User: How does a binder cover a greasy patch while satisfying the charged and polar groups around it? That is the problem posed by this site on the ascorbate-specific PTS system EIIA component from Cetobacterium.

Target: MCSLYNYSILKKNKRADIMKSILKDNIHVLERVEDWKDAVRKSGKILLENQSIEERYIEAAIKNIEKLGNYVVITDNVAMPHARPEDGVNQTALSLLLIKDGVDFLGENVNLVFMLASKDNSSHIEVIRKLSQLVDDEEIVEKMSFAKNKEEILNYL

Starting 64-residue minibinder: MAREPSDEEEEEQLEELREEFKPRIRRRRRQGDPDAEARTRRIFSKLMMIYLRGYAGDEEEEEQ

Structure prediction before any mutation:
Amino acid sequence: MCSLYNYSILKKNKRADIMKSILKDNIHVLERVEDWKDAVRKSGKILLENQSIEERYIEAAIKNIEKLGNYVVITDNVAMPHARPEDGVNQTALSLLLIKDGVDFLGENVNLVFMLASKDNSSHIEVIRKLSQLVDDEEIVEKMSFAKNKEEILNYL
Amino acid sequence: MAREPSDEEEEEQLEELREEFKPRIRRRRRQGDPDAEARTRRIFSKLMMIYLRGYAGDEEEEEQ
């Protein structure tokens, strides 16, 4: 049935299942956005429409970036905008926006925007840790950046 | 009100991050790929920054 791939992928499946489960209905693919604020708003809109967050959470995330700069760009091509649980999180959630053309994120190009919303602080570290394992894989980030639809992205998780 | 409970939880979680990244950085170094090692170190540094500064913003949780 499965072979070499299966052993490696199955050992990662606990992480992959969590990321796949959290993201499966929360992936949106666009050719372009207007600017980094639009990227944050569109990645947040996914979570707003399923009521995981309130609109003020998106504004808080933008405000954090305006104050602190592009600190949310955690590696090449990847940003993780976020705010605090009390800024309007109804349930823990993660969205992914792929921007095929990329966007200038205050001096760095970004193709993948992971908006993180966490109901409490312990949820934050677990999601961040698993996300860090994903985006540390340069090959996976590249494959996701060139994906044509959300189904392809889900296969790389 | 201070963020003291958050500080203790986050110090423990920061230590978990350090323990997660230490072997990943050693592996990248052993592989002899300095760009990959730099990538892993940068991710670690950014996540540490987020925990040390992002949840507090600049200072307090004031309005606007």
């Amino acid at each position: 049935m499965c072979s070499l791939y299966n052993y490696s992928i199955l050992k990662k499946n606990k992480r992959a299942d969590i990321m796949k489960s959290i993201l499966k209905d929360n992936i949106h693919v666009l050719e372009r956005v207007e600017d980094w604020k639009d990227a944050v708003r569109k990645s947040g809109k996914i979570l707003l429409e399923n009521q995981s967050i309130e609109e003020r959470y998106i504004e808080a995330a933008i405000k954090n970036i305006e104050k602190l700069g592009n600190y949310v760009v955690i590696t090449d091509n990847v940003a993780m905008p976020h705010a605090r649980p009390e800024d309007g999180v109804n349930q823990t959630a993660l969205s992914l926006l792929l921007i095929k053309d990329g966007v200038d994120f205050l001096g760095e190009n970004v193709n993948l925007v992971f908006m993180l919303a966490s109901k409490d602080n312990s949820s934050h570290i677990e999601v961040i840790r698993k996300l860090s394992q994903l985006v540390d894989d340069e090959e996976i980030v590249e494959k996701m950046s060139f994906a044509k639809n959300k189904e392809e992205i889900l296969n790389y998780l | 009100m201070a963020r003291e409970p958050s500080d203790e939880e986050e110090e423990e979680q920061l230590e978990e991050l350090r323990e997660e990244f230490k072997p990943r950085i050693r592996r990248r170094r052993r592989q002899g790929d300095p760009d990959a090692e730099a990538r892993t170190r940068r991710i670690f540094s950014k996540l540490m920054m987020i925990y040390l500064r992002g949840y507090a913003g600049d200072e307090e949780e004031e309005e606007q």

Model: The structures and outcomes here are all computed, and none has been measured. The binder's second helix lays Ile43, Leu47, Ile50 and Tyr51 across a largely nonpolar surface that includes target Tyr71, Met80, Ile125, Ile128 and Val135. Its first helix offers Arg24 and Arg28 to target Asp136. Each mutant is compared with the parent sequence, the best binder so far, and its changes carry forward only if it is predicted to be better.

User: If we introduce Arg3Lys, Glu16Tyr and Tyr55Gln, should we expect the binder to improve?

Model: No, expect a decline. Tyr55, on helix 2, rests against target Arg84 and His124 and hydrogen-bonds to the histidine, while the other two positions only graze the target. The mutant has no reliable placement. Losing the ring is a plausible cause, but that change is not isolated.

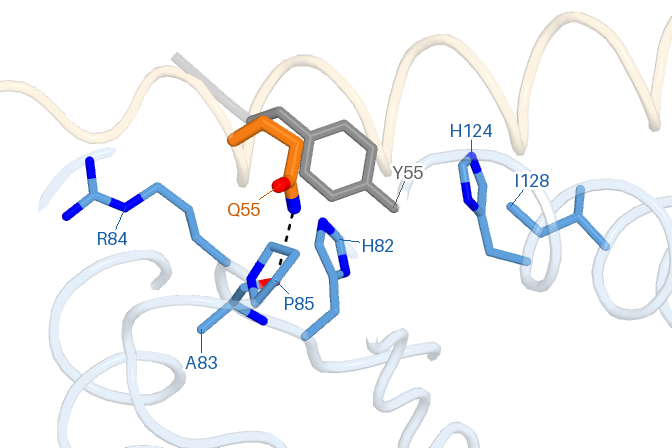
Tyr55Gln near target His82, Arg84 and His124, with the old side chain gray, the new one orange and target residues blue. The close-ups each come from a single predicted structure, whose polar contacts are dashed; only those that persist from model to model count as bonds in the text.

User: Gain, loss or no change from Leu17His?

Model: A large predicted loss. Leu17, on helix 1, lies against target Ile125, and with histidine no convincing complex emerges. A polar ring probably makes a poor partner for that hydrocarbon side chain.

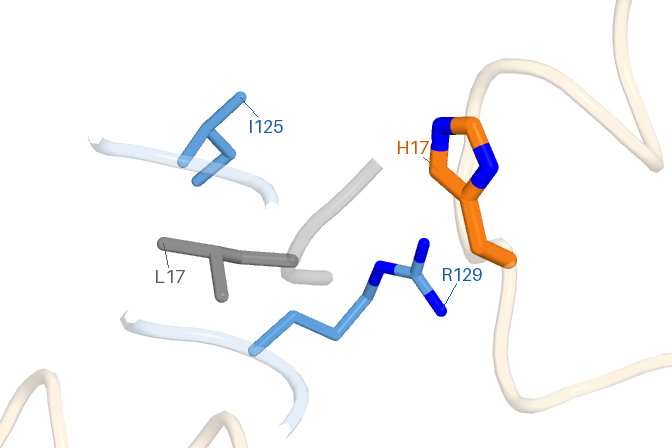
Leu17His laid onto the parent's pose, beside target Ile125 and Arg129.

User: Would the Gln64Val mutant be a stronger or a weaker candidate for binding?

Model: Much weaker, by prediction. Gln64 ends the binder and makes no lasting contact, yet the mutant cannot be placed with confidence. The contacts do not explain this.

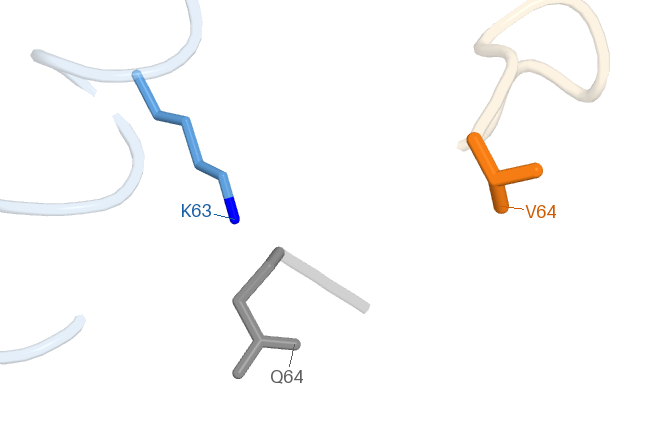
Gln64Val laid onto the parent's pose, with target Lys63.

User: Should we expect Tyr51Ser to improve the binder?

Model: No, expect no meaningful change, so the parent sequence stays. Tyr51, on helix 2, covers target Ile125 and Ile128. Serine only brushes target His124 and Ile128, and binder Tyr55 stops packing against that histidine. Despite its contacts, the ring at 51 appears dispensable here.

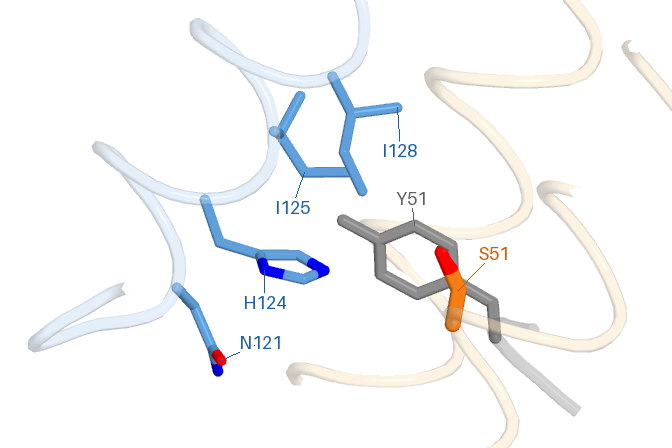
Tyr51Ser with target His124, Ile125 and Ile128.

User: Gain, loss or no change from Arg3Glu, Ile50Arg and Glu61Lys?

Model: A large loss is predicted, with no trustworthy binding arrangement. Ile50 nestles among target Tyr71, Met80 and His82, where arginine's charge may be costly to bury. Glu61Lys also reverses the charge that pairs with target Arg84, while Arg3 is peripheral. Their effects cannot be separated.

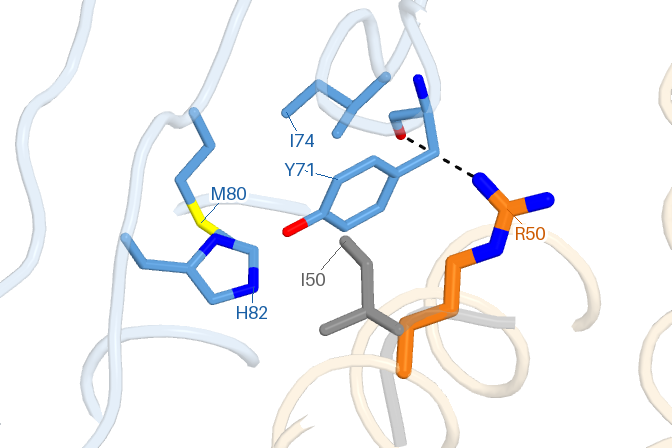
Ile50Arg among target Tyr71, Ile74, Met80 and His82.

User: Would Arg24Lys make a stronger or a weaker candidate?

Model: Far weaker, the prediction suggests. From helix 1, Arg24 hydrogen-bonds to the side chain and backbone of target Ser132, leans on Gln133 and forms a salt bridge with Asp136. The lysine mutant finds no dependable fit. Since the charge is preserved, arginine's broad, flat array of hydrogen-bond donors is probably what matters.

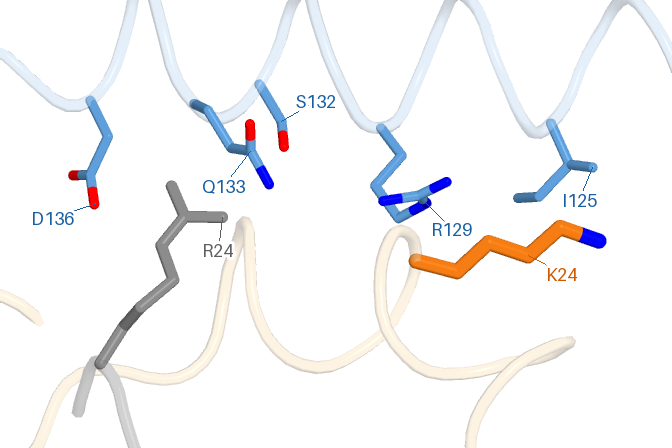
Arg24Lys laid onto the parent's pose, near target Ser132, Gln133 and Asp136.

User: If we introduce Glu16Leu, Lys46Gln and Ile50Val, should we expect improvement?

Model: No, expect a steep decline. On helix 2, Lys46 lies along target Ile74 and Ile50 reaches target Tyr71 and Met80, whereas Glu16 hardly participates. A shorter valine and the loss of lysine could loosen this patch, but the mutant's placement is too uncertain to tell.

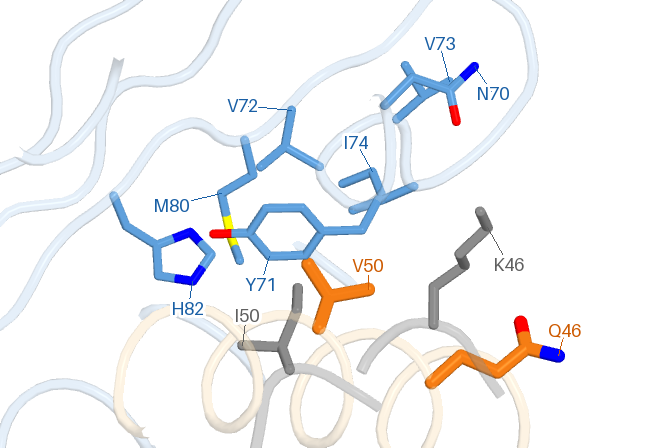
Ile50Val and Lys46Gln with target Tyr71, Ile74, Met80 and His82.

User: Gain, loss or no change from Glu61Gly?

Model: Essentially no change is predicted, and Glu61 stays. Its salt bridge from helix 3 to target Arg84 disappears, and glycine supplies nothing in its place. That pair may be worth little because water competes for both charges.

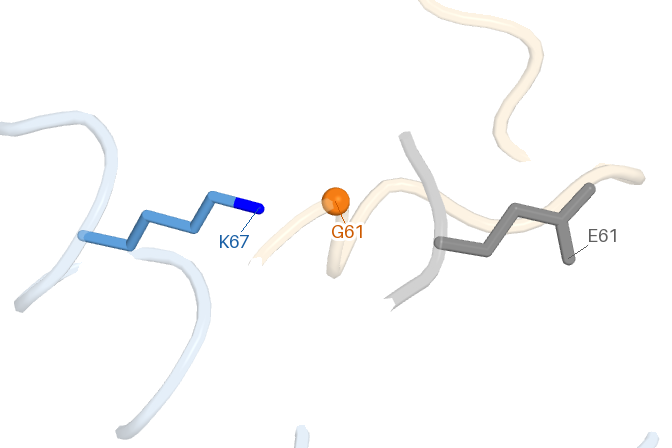
Glu61Gly with target Lys67, the old binder laid onto the new pose.

User: Is a mutant with Arg3Lys, Asp58Ala and Gln64Val a stronger or a weaker candidate?

Model: Much weaker, as modelled, with no well-defined complex. Arg3 is marginal, and Asp58, on helix 3, merely skims target Lys67 and Leu68, so the contacts offer little explanation. Gln64Val is damaging alone and may be enough to account for this.

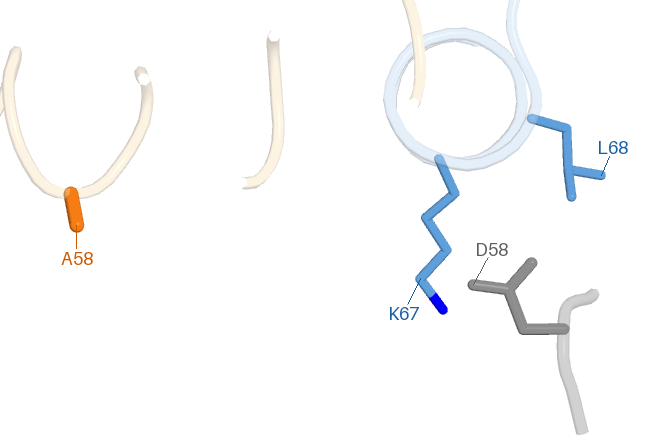
Asp58Ala laid onto the parent's pose, near target Lys67 and Leu68.

User: Should we expect improvement from Leu17Tyr, Arg42Leu and Glu61Val?

Model: No, expect a large decline, with the binder's position unresolved. Arg42 only grazes target Ile74 and Asp76, and the Glu61 salt bridge already looks expendable. Suspicion falls on replacing Leu17 with another bulky, partly polar ring beside target Ile125, though this mutant cannot prove it.

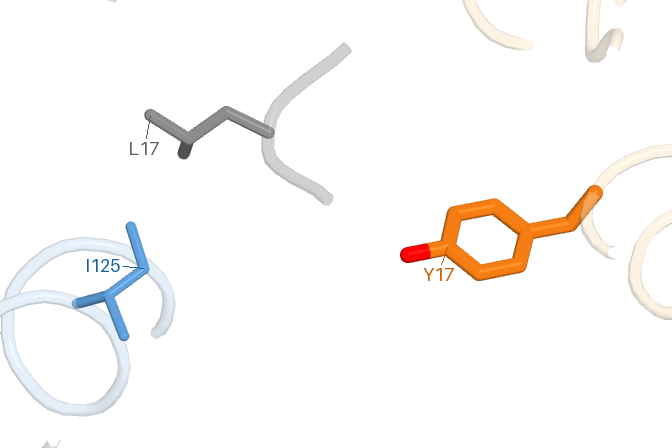
Leu17Tyr laid onto the parent's pose, beside target Ile125.

User: Gain, loss or no change from Arg3Glu, Arg24Thr and Gln64Glu?

Model: A large computed loss, again without a credible fit. Threonine is uncharged and probably too short to replace Arg24's bonds to target Ser132 and Asp136. The new negative charges near the binder's ends could also contribute.

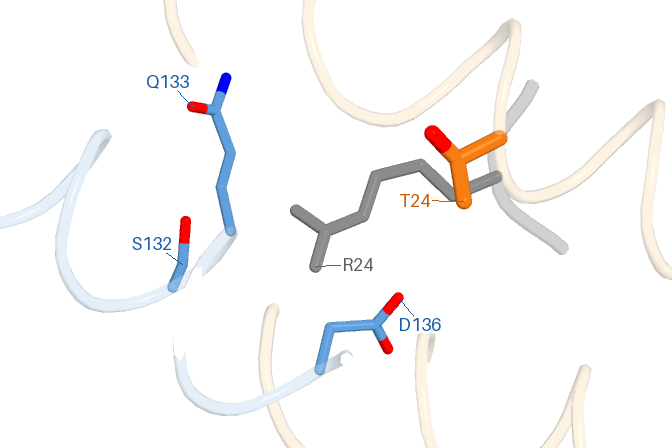
Arg24Thr with target Ser132, Gln133 and Asp136.

User: Would Arg26Ala be a stronger or a weaker candidate?

Model: Stronger, by prediction, and it becomes the parent sequence. Neither residue at this helix 1 position holds a contact with the target, although binder Gln13 now packs against target Asn121. Alanine may steady the helix by thinning a crowded run of positive charges, but direct contacts do not explain the gain.

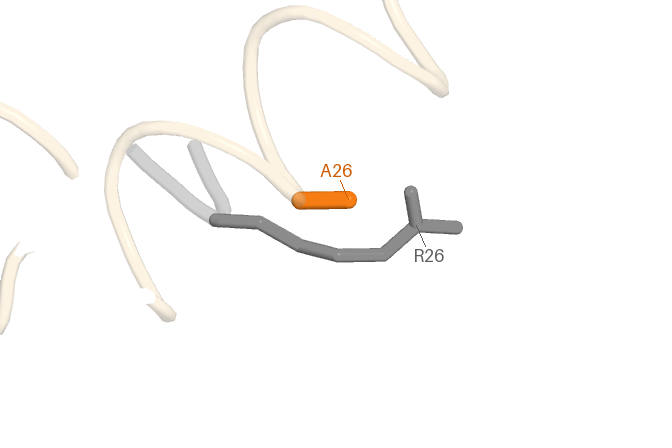
Arg26Ala, with no target residue near enough to draw.

User: If we add Arg24Met, Leu47Ile and Ala56Pro, should the binder improve?

Model: No, expect a sharp decline and no settled binding geometry. Methionine cannot reproduce Arg24's polar bonds to target Ser132 and Asp136. Isoleucine also reshapes the side chain facing target Ile128, and proline constrains the loop after helix 2, so the blame may be shared.

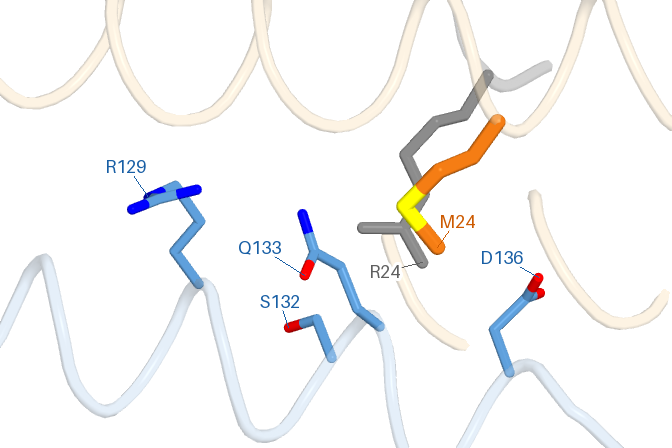
Arg24Met with target Arg129, Ser132, Gln133 and Asp136.

User: Gain, loss or no change from Phe21Tyr, Arg28Tyr and Leu47Met?

Model: A predicted loss. Tyr21, on helix 1, adds a hydrogen bond to target Ser132, and Met47 reaches beyond target Ile128 to Met80, Leu131 and Ser132. However, Tyr28 offers target Asp136 a hydrogen bond where arginine forms a salt bridge. Losing that charge pairing may outweigh the extra packing.

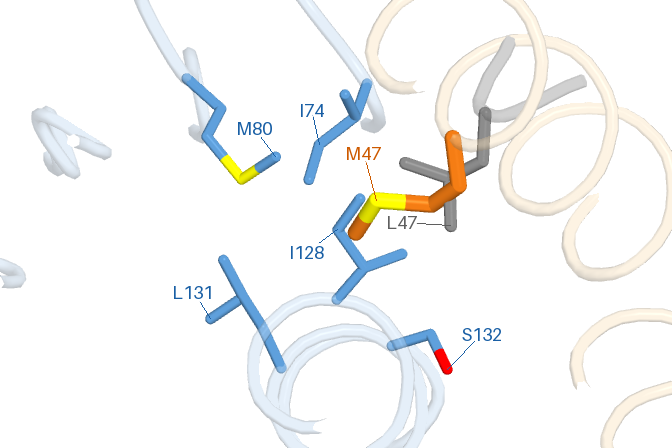
Leu47Met among target Met80, Ile128, Leu131 and Ser132.

User: Would Pro5Leu, Arg28Lys and Ile43Met give a stronger or a weaker candidate?

Model: Stronger, the prediction says, and all three enter the parent sequence. Lys28 keeps the salt bridge to target Asp136 and also hydrogen-bonds to its backbone. Met43 retains isoleucine's contacts with target Thr75, Val135 and Asp136 and extends to Ser132. Position 5, in the opening loop, makes no stable contact either way.

Elsewhere, binder Lys46 gains a hydrogen bond to the backbone of target Val73, while binder Arg39 loses its bond to the Asp136 backbone. Flexible packing with the charge preserved may be the benefit, though no single change can claim it.

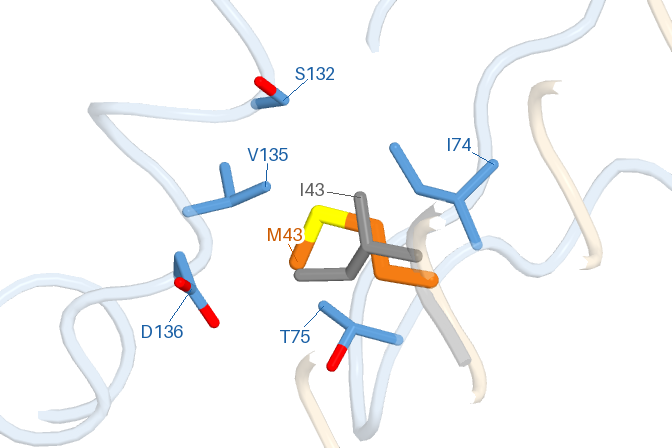
Ile43Met with target Thr75, Ser132, Val135 and Asp136.

User: If we introduce Pro23Ala, Lys46Arg and Gly54Asp, should we expect improvement?

Model: Yes, improvement is expected, and these join the parent sequence. Arg46 keeps lysine's contacts with target Val73 and Ile74, adding a hydrogen bond to the Asn70 backbone and packing against Tyr71. Late in helix 2, where glycine scarcely meets the target, Asp54 touches and hydrogen-bonds to target His82. Ala23 makes no steady contact, but removing proline may regularize helix 1.

The backbone of binder Arg3 and Leu5 also gains hydrogen bonds to target Ser122 and Asn121, respectively, while some helix 1 contacts lapse. Any of the three changes could contribute.

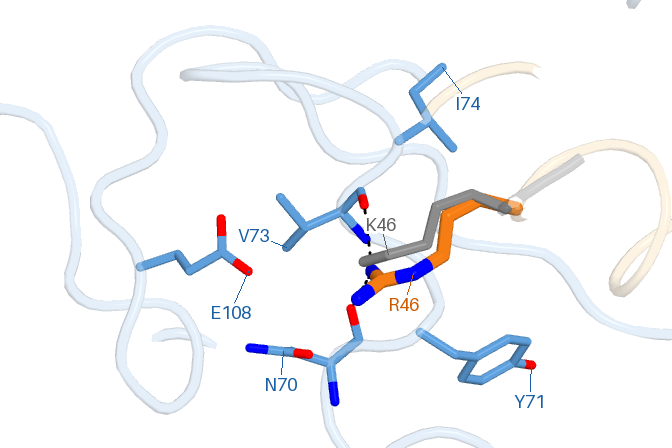
Lys46Arg with target Asn70, Tyr71, Val73 and Ile74.

User: Gain, loss or no change from Met49Phe?

Model: No real change is predicted, so Met49 remains. Either side chain reaches from helix 2 to target Tyr71, suggesting that a ring adds little to this nonpolar contact.

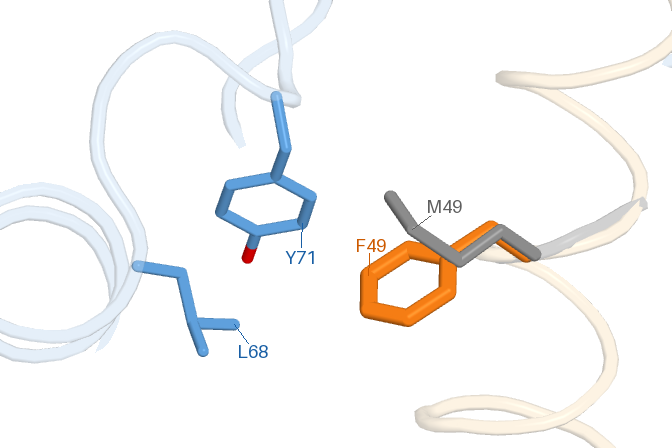
Met49Phe beside target Leu68 and Tyr71.

User: Would Ala2Gly, Glu10Val and Met49Phe make a stronger or a weaker candidate?

Model: Weaker, as predicted binding goes, so the parent sequence stands. Phe49 touches target Leu68 as well as Tyr71, but Val10, on helix 1, loses glutamate's contact with target Asn121. Gly2 loses alanine's faint contacts, and the opening loop's backbone bonds to target Asn121 and Ser122 vanish. Since Met49Phe alone is about neutral, the other changes probably hurt by releasing that loop.

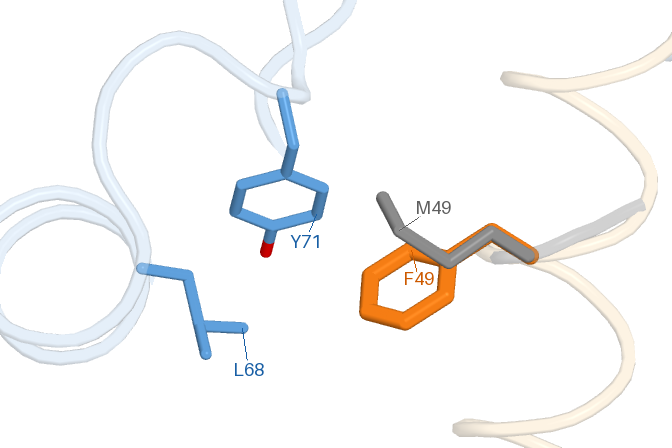
Met49Phe with target Leu68 and Tyr71.

User: Which design comes out best overall?

Model: The one carrying Pro5Leu, Pro23Ala, Arg26Ala, Arg28Lys, Ile43Met, Lys46Arg and Gly54Asp. It is predicted to be far better than the start, with a confidently modelled interface.

Final sequence: MARELSDEEEEEQLEELREEFKARIARKRRQGDPDAEARTRRMFSRLMMIYLRDYAGDEEEEEQ

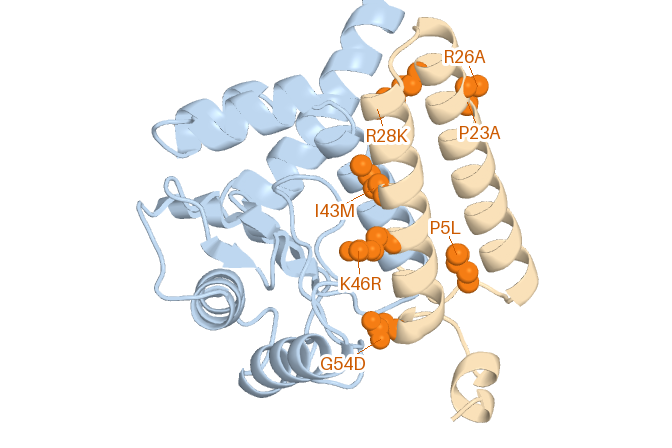
The whole final complex, with the target pale blue, the binder pale orange and side chains that differ from the start as orange spheres.

User: What does this target want from a binder?

Model: The predictions favor a nonpolar center on helix 2: Met43 against target Thr75 and Val135, Leu47 against target Ile74, Met80 and Ile128, and Ile50 against target Tyr71 and His82. Binder Tyr55 extends that surface with a ring near target His124, and leucine suits position 17 on helix 1.

Around the center, they favor well-placed polar groups: arginine at 24 for target Ser132 and Asp136, a positive charge at 28 for the same aspartate, arginine at 46 for the target's Asn70 and Val73 backbone, and aspartate at 54 for target His82. They also favor alanine at 26 and an opening loop that lies along target Asn121 and Ser122. The preferences at 17, 24 and 26 rest on single changes, while the rest are inferred from combined changes and contacts.

Binder positions 49, 51 and 61 each tolerate the single change tried there. The predictions argue against replacing Arg24, even with lysine, or putting polar rings at 17, and more tentatively against charging or shortening Ile50 and removing the ring at 55 or the charge at 28. They also disfavor valine at 64, for no reason the contacts reveal.